# Designing a helical minibinder against Archease

This site on Archease, from the Terrabacteria group, poses a mixed chemical problem. It offers an exposed strand, a helix that mingles acidic and hydrophobic side chains, and loops bearing proline and aromatic rings. A binder has to cover the nonpolar surface while finding partners for the polar groups it buries.

Target sequence: MRTNPGGYRTFDHTADIGLEAWGPTLAEALRAAADGLQALLVRAGPVRERVRRKFNVRAPDVAALTVAWLNELIFAFDVDFLVFRRFEVRAAAPTELTALGYGETVDRSRHQVGTAVKAATYHDLVVAVDPATTRIRVVLDV

Starting binder, 90 residues: DEEVERALRYLRVLERRLRRHVRRGDRRAIVADFLSFFNHLAKAMELVDPSDFGELEEMYRELYRIVERYAGDLIDLREVDEMFERLRGR

Every structure and outcome here was computed rather than measured, with effects judged by comparing predicted interfaces. Each mutant was built on the best design so far. All mutations were in the binder, and target residues are marked as such.

## L35A

L35, on binder helix 2, rested against target P60 and A64. When L35A was compared with the starting design, its predicted binding was far worse. The model could no longer place the binder reliably, which suggested that alanine was too short to fill an important hydrophobic space.

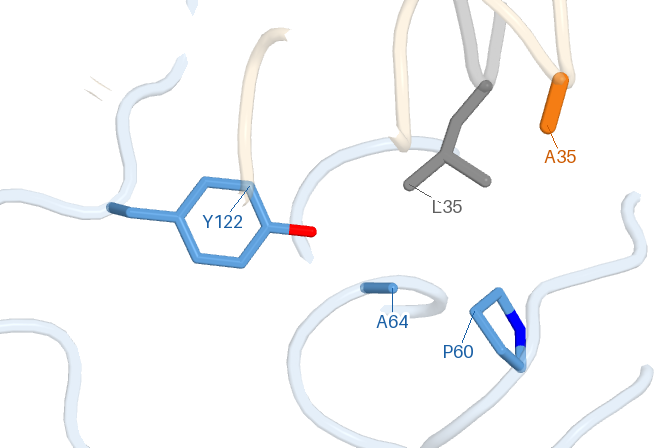
L35A near target P60, A64 and Y122, with the old side chain in gray, the new one in orange and target residues in blue. Each close-up shows one of several predicted models, with close polar atoms joined by dashes; a bond that most other predictions lack is treated as absent in the text.

## R28K

R28, early in helix 2, lay against target Y122 and H123 and hydrogen-bonded to the latter. Per the model, R28K probably impaired recognition. Lysine only grazed those two residues. Since the charge was conserved, the loss of close contact was the likelier cause.

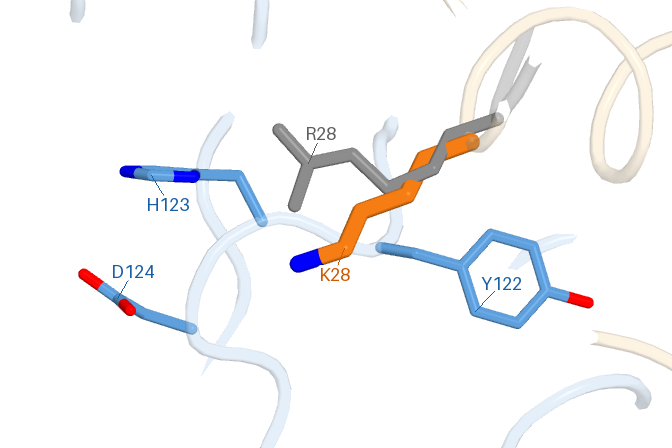
R28K beside target Y122, H123 and D124.

## R6Q+R9Y

On helix 1, both arginines formed salt bridges with target D80. R6 also sat near the like-charged target R53, and R9 touched target V79. With R6Q+R9Y, affinity was predicted to hold about steady, and the pair was not kept. Q6 hardly reached target D80 and Y9 found no lasting partner, while binder K43 gained a salt bridge to target E72. The original bridges may have been dispensable, or offset by such shifts.

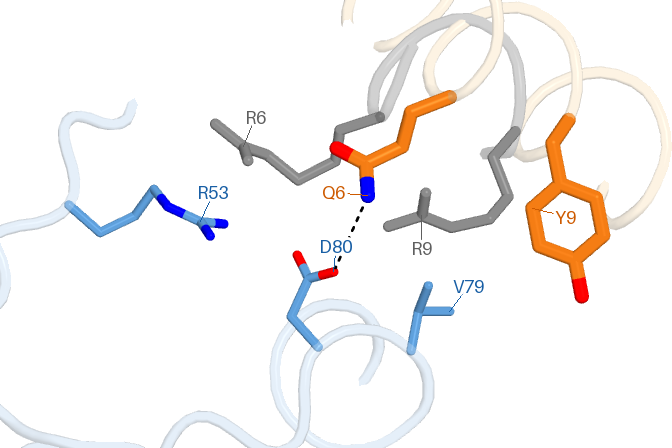
R6Q+R9Y with target R53, V79 and D80.

## R28T+K43N

R28 contacted target Y122 and H123, while K43, further along helix 2, just brushed target K54. The modelled binding of R28T+K43N was better, and both mutations were carried forward. T28 scarcely touched target Y122, but N43 hydrogen-bonded to target R58, and binder S36 gained a hydrogen bond to target E72. A neutral amide plausibly suited this basic strand better than lysine, though neither mutation was tested alone.

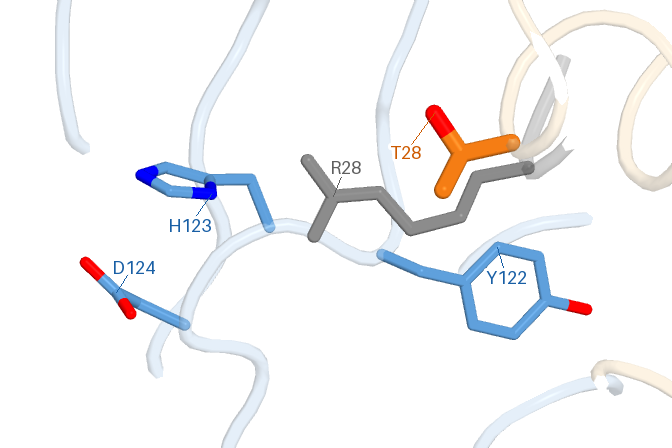
R28T beside target Y122, H123 and D124.

## A32G+L35P

In helix 2, A32 lightly touched target V67, N71 and A120, and L35 leaned on target A64. The model indicated that A32G+L35P probably impaired recognition severely. No dependable bound arrangement emerged. Glycine and proline both tend to destabilize helices, so damage to the helix may have compounded the loss of leucine.

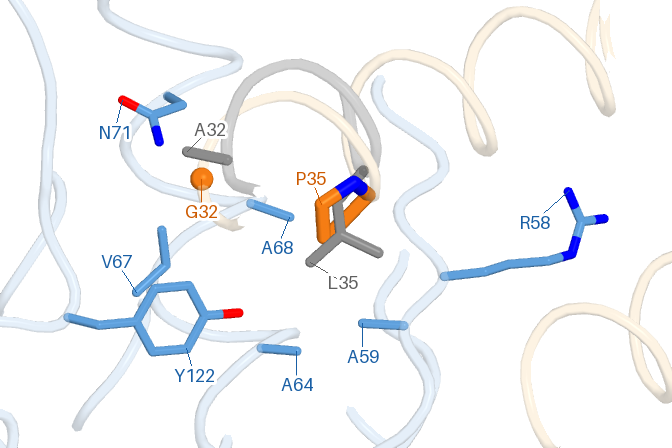
A32G+L35P among target A64, V67, A68, N71 and Y122.

## Y10K+S36R

Y10, on helix 1, lay against target F75, V79 and D80 and hydrogen-bonded to target R53 and D80. S36 bonded to target E72. With Y10K+S36R, affinity was expected to fall sharply. The binder's position became uncertain. Losing the aromatic ring, crowding the serine's space, or both could have been responsible.

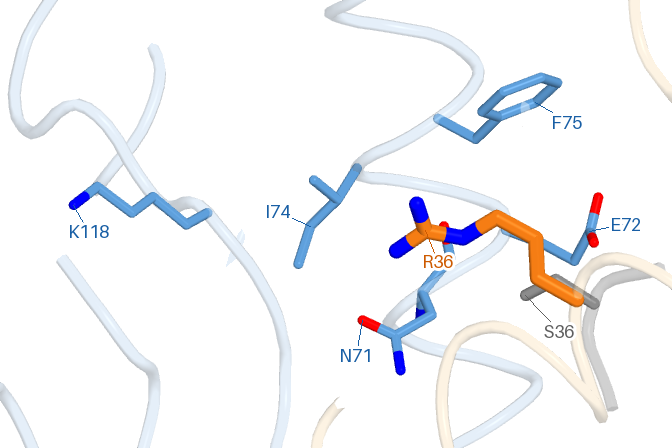
S36R with target N71, E72, I74, F75 and K118.

## E79A

Binder E79, on helix 4, rested on target P60. Against the best design so far, E79A had better computed binding, and it was kept. Alanine touched the same proline, so the contacts did not explain the gain. Possibly it avoided the cost of holding a carboxylate against a nonpolar ring.

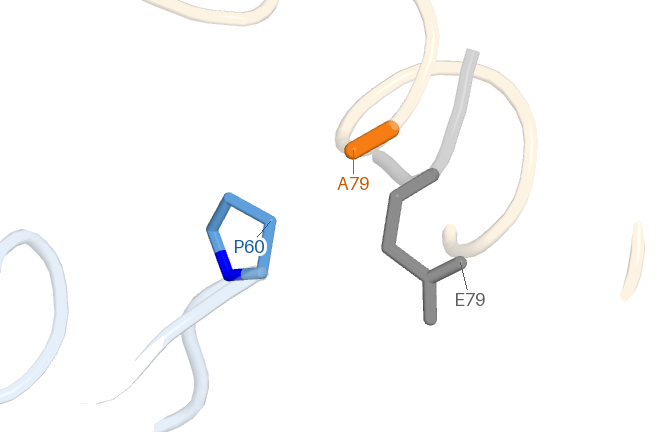
E79A next to target P60.

## Y10Q+N39Y

Y10 contacted target F75, V79 and D80. N39, midway along helix 2, fitted against target V57 and R58 and hydrogen-bonded to the R58 backbone. According to the model, Y10Q+N39Y probably did great harm to recognition. It gave no trustworthy complex. Tyrosine seemed too large to reproduce the asparagine's backbone bond, although losing the ring at position 10 may also have mattered.

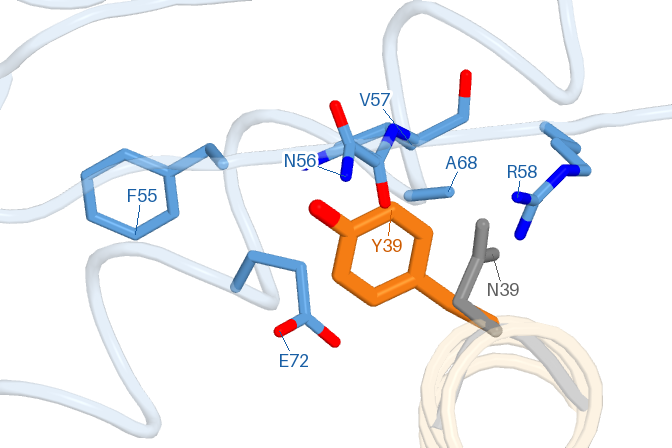
N39Y, overlaid on the earlier design's pose, with target N56, V57, R58 and E72.

## Y10H+E46M

Y10 spanned target F75, V79 and D80, while E46, late in helix 2, formed a salt bridge with target R58. For a binder carrying Y10H+E46M, predicted affinity fell. H10 retained only target F75, and M46 made no consistent contact. Each mutation removed a polar interaction, so either could have contributed.

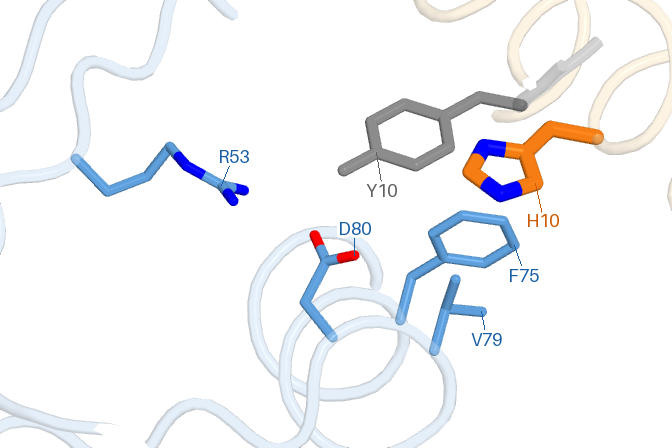
Y10H with target R53, F75, V79 and D80.

## N39D

N39 hydrogen-bonded to the backbone of target R58. Set against the best design so far, N39D was predicted to bind far worse. The model found no convincing placement. Aspartate has nearly the same shape as asparagine, but it is charged and lacks the amide's hydrogen-bond donor. This single change therefore suggested a need for that donor, an intolerance of negative charge near target E72, or both.

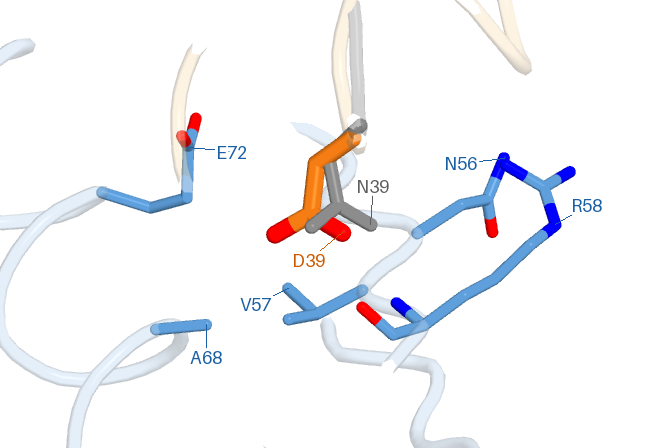
N39D, overlaid on the earlier design's pose, with target V57, R58, A68 and E72.

## Y10W+S36R

Y10 covered target F75 and V79 and bonded to target D80, while S36 bonded to target E72. In the model, Y10W+S36R probably weakened recognition greatly. W10 kept only target V79. R36 hydrogen-bonded to target N71 and pressed on target F75, but gave up the serine's bond. These larger side chains apparently displaced more useful interactions than they added.

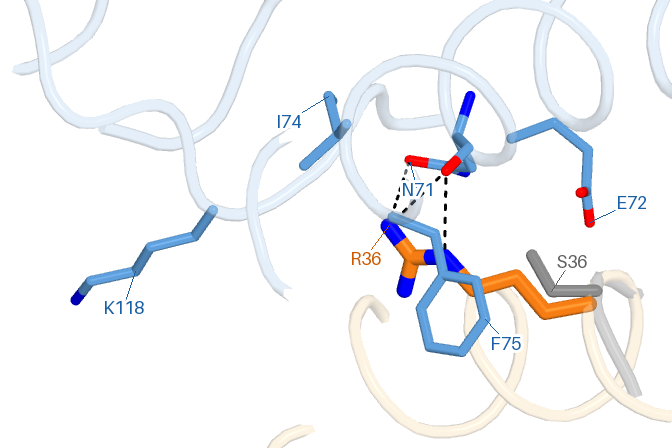
S36R among target N71, E72, I74, F75 and K118.

## R17H+S36F

R17, on helix 1, lay on target F75 and formed a salt bridge with target D78. S36 bonded to target E72. With R17H+S36F, affinity was predicted to drop steeply. H17 lost regular contact, F36 pressed against target N71, E72 and F75, and binder Y10 lost its hold on target V79 and D80. Bulk at position 36 may have wedged helix 1 away, though the lost salt bridge was another candidate.

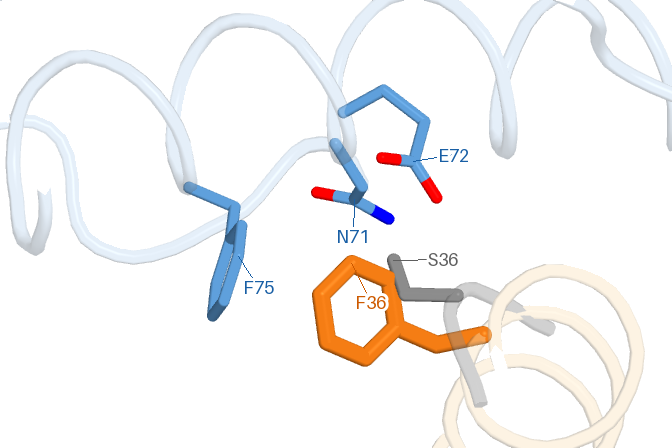
S36F with target N71, E72 and F75.

## Y10H+M83Q

Y10 touched target F75, V79 and D80, and M83, on helix 4, lay across target R58, A59 and P60. The computed binding of Y10H+M83Q came out worse. H10 kept target F75 and the hydrogen bond to target D80, while Q83 bonded to the backbone of target A59. Both positions lost packing, which hydrogen bonds apparently could not replace.

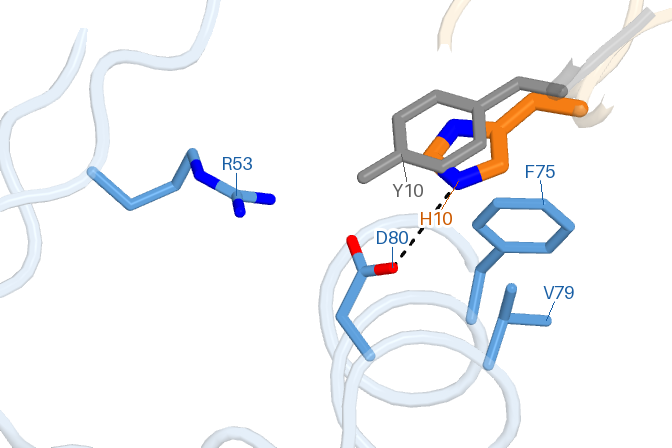
Y10H beside target R53, F75, V79 and D80.

## L35E+H40N

L35 now leaned on target Y122, and H40, also in helix 2, touched and hydrogen-bonded to target E72. Per the model, L35E+H40N probably impaired recognition badly. No reliable docking remained. Putting glutamate into a hydrophobic patch was a likely cause, in keeping with L35A, but H40N could have added to the damage.

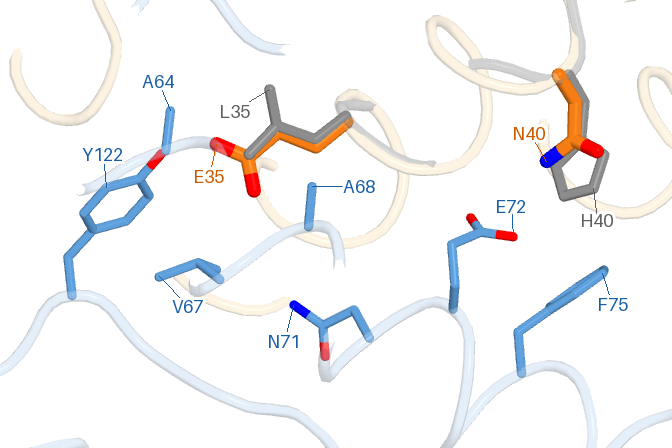
L35E+H40N, overlaid on the earlier design's pose, with target A64, V67, A68, E72 and Y122.

## L14N+N39D

L14, on helix 1, touched target F75, and N39 bonded to the backbone of target R58. With L14N+N39D, affinity was expected to fall a long way. The binder again had no well-defined position. N39D had done this alone, so little could be learned about L14N.

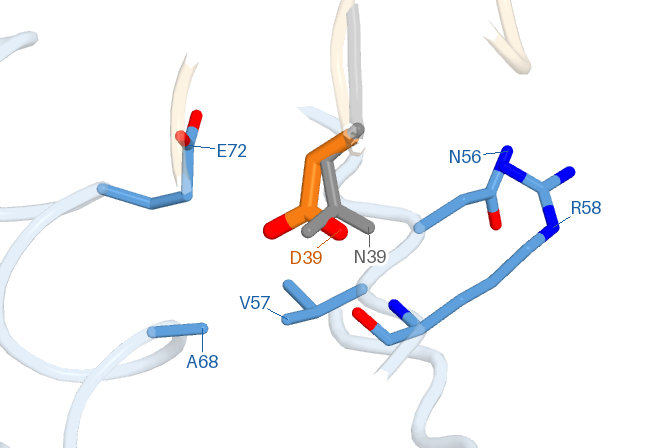
N39D, superimposed on the earlier design's pose, near target N56, V57, R58 and E72.

## R12E+T28Y

R12, on helix 1, had no persistent target contact, and T28 touched target T121. Compared with the best design so far, R12E+T28Y had far better predicted binding, and both mutations were kept. Y28 spread across target T121, H123 and D141. Binder A32 settled onto target N71 and A119, and binder L35 onto target V67. The ring plausibly seated this end of helix 2 more snugly. E12 remained out of contact, but an effect through charge or helix stability could not be excluded.

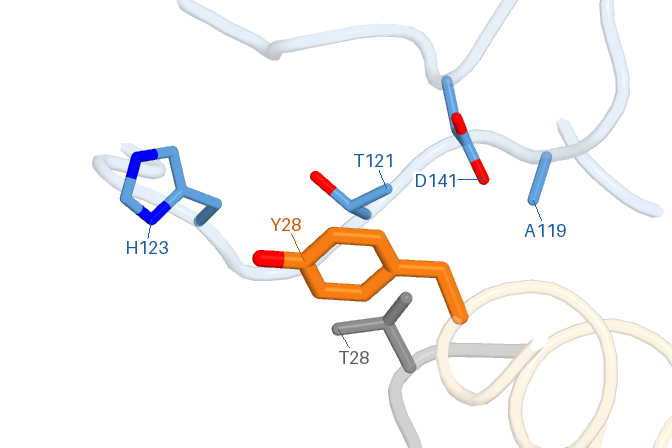
T28Y with target A119, T121, H123 and D141.

## L11I

L11, on helix 1, made no lasting contact with the target. The model suggested that L11I probably impaired recognition. Isoleucine made none either, so direct contacts offered no explanation. Binder A32 lost target A119 and binder L35 lost target V67, hinting that the branched side chain shifted the binder's own packing.

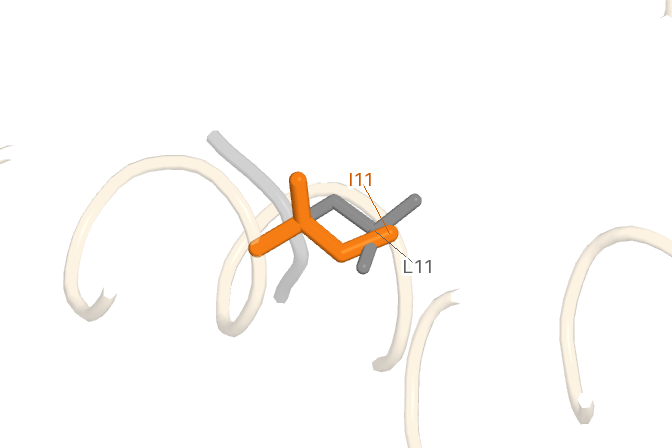
L11I, with no target residue close enough to be drawn.

## L14F+H21N

On helix 1, L14 touched target F75, while H21 had no regular target partner. With L14F+H21N, affinity was predicted to stay about level, and the pair was not adopted. F14 still met target F75, and N21 stayed unengaged. Binder V13 and R17 lost target F75 and R17 lost its salt bridge, perhaps balanced by added packing from binder Y10, Y28 and L35.

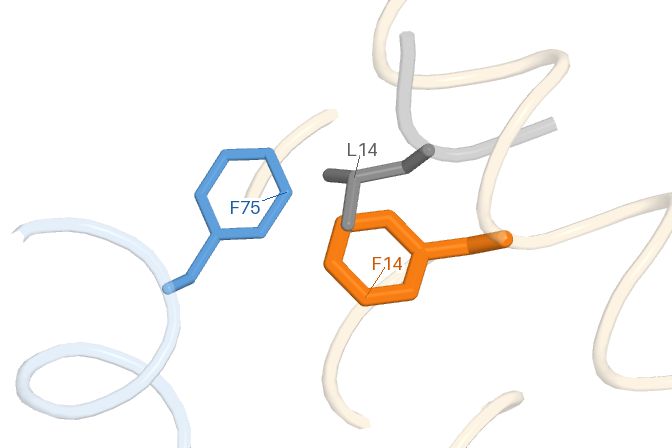
L14F against target F75.

## The final design and what this target wants

The best design overall carried R12E+R28Y+K43N+E79A and was predicted to bind far better than the start, with a confidently modelled interface.

Final sequence: DEEVERALRYLEVLERRLRRHVRRGDRYAIVADFLSFFNHLANAMELVDPSDFGELEEMYRELYRIVERYAGDLIDLRAVDEMFERLRGR

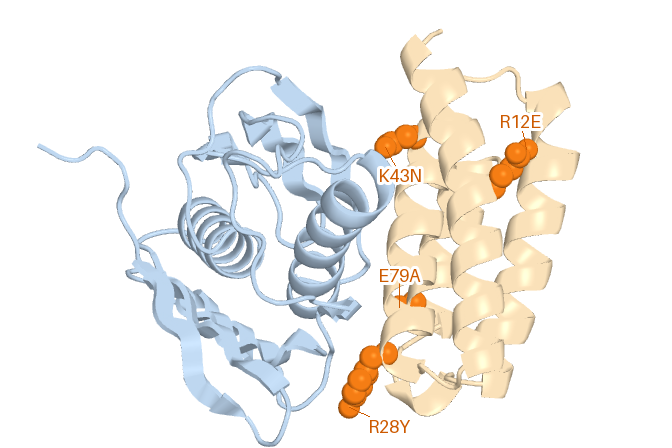
The final complex, with the target in pale blue, the binder in pale orange and side chains that differ from the start as orange spheres.

The predictions favored an interface carried by binder helix 2. The clearest single-mutation evidence supported leucine at 35, against target V67, A68 and Y122, and asparagine at 39, bonded to the backbone of target R58. Around these, the best design placed tyrosine at 28 over target T121, H123 and D141, and a small alanine at 32. Binder S36 and H40 hydrogen-bonded to target E72, while binder N43 and E46 engaged target R58.

On one flank, binder Y10, V13, L14 and R17 surrounded target F75, and every mutant that replaced Y10 fared worse, though each carried a second mutation. On the other, the predictions favored nonpolar side chains near target P60, with alanine at binder position 79 and methionine at 83.

They disfavored shortening or charging binder position 35, putting helix breakers in helix 2, placing an acid or a large ring at 39, and adding bulk at 36, although several of these lessons rested on paired mutations. Even conservative swaps such as L11I were predicted to cost affinity, so residues behind the interface also deserved care.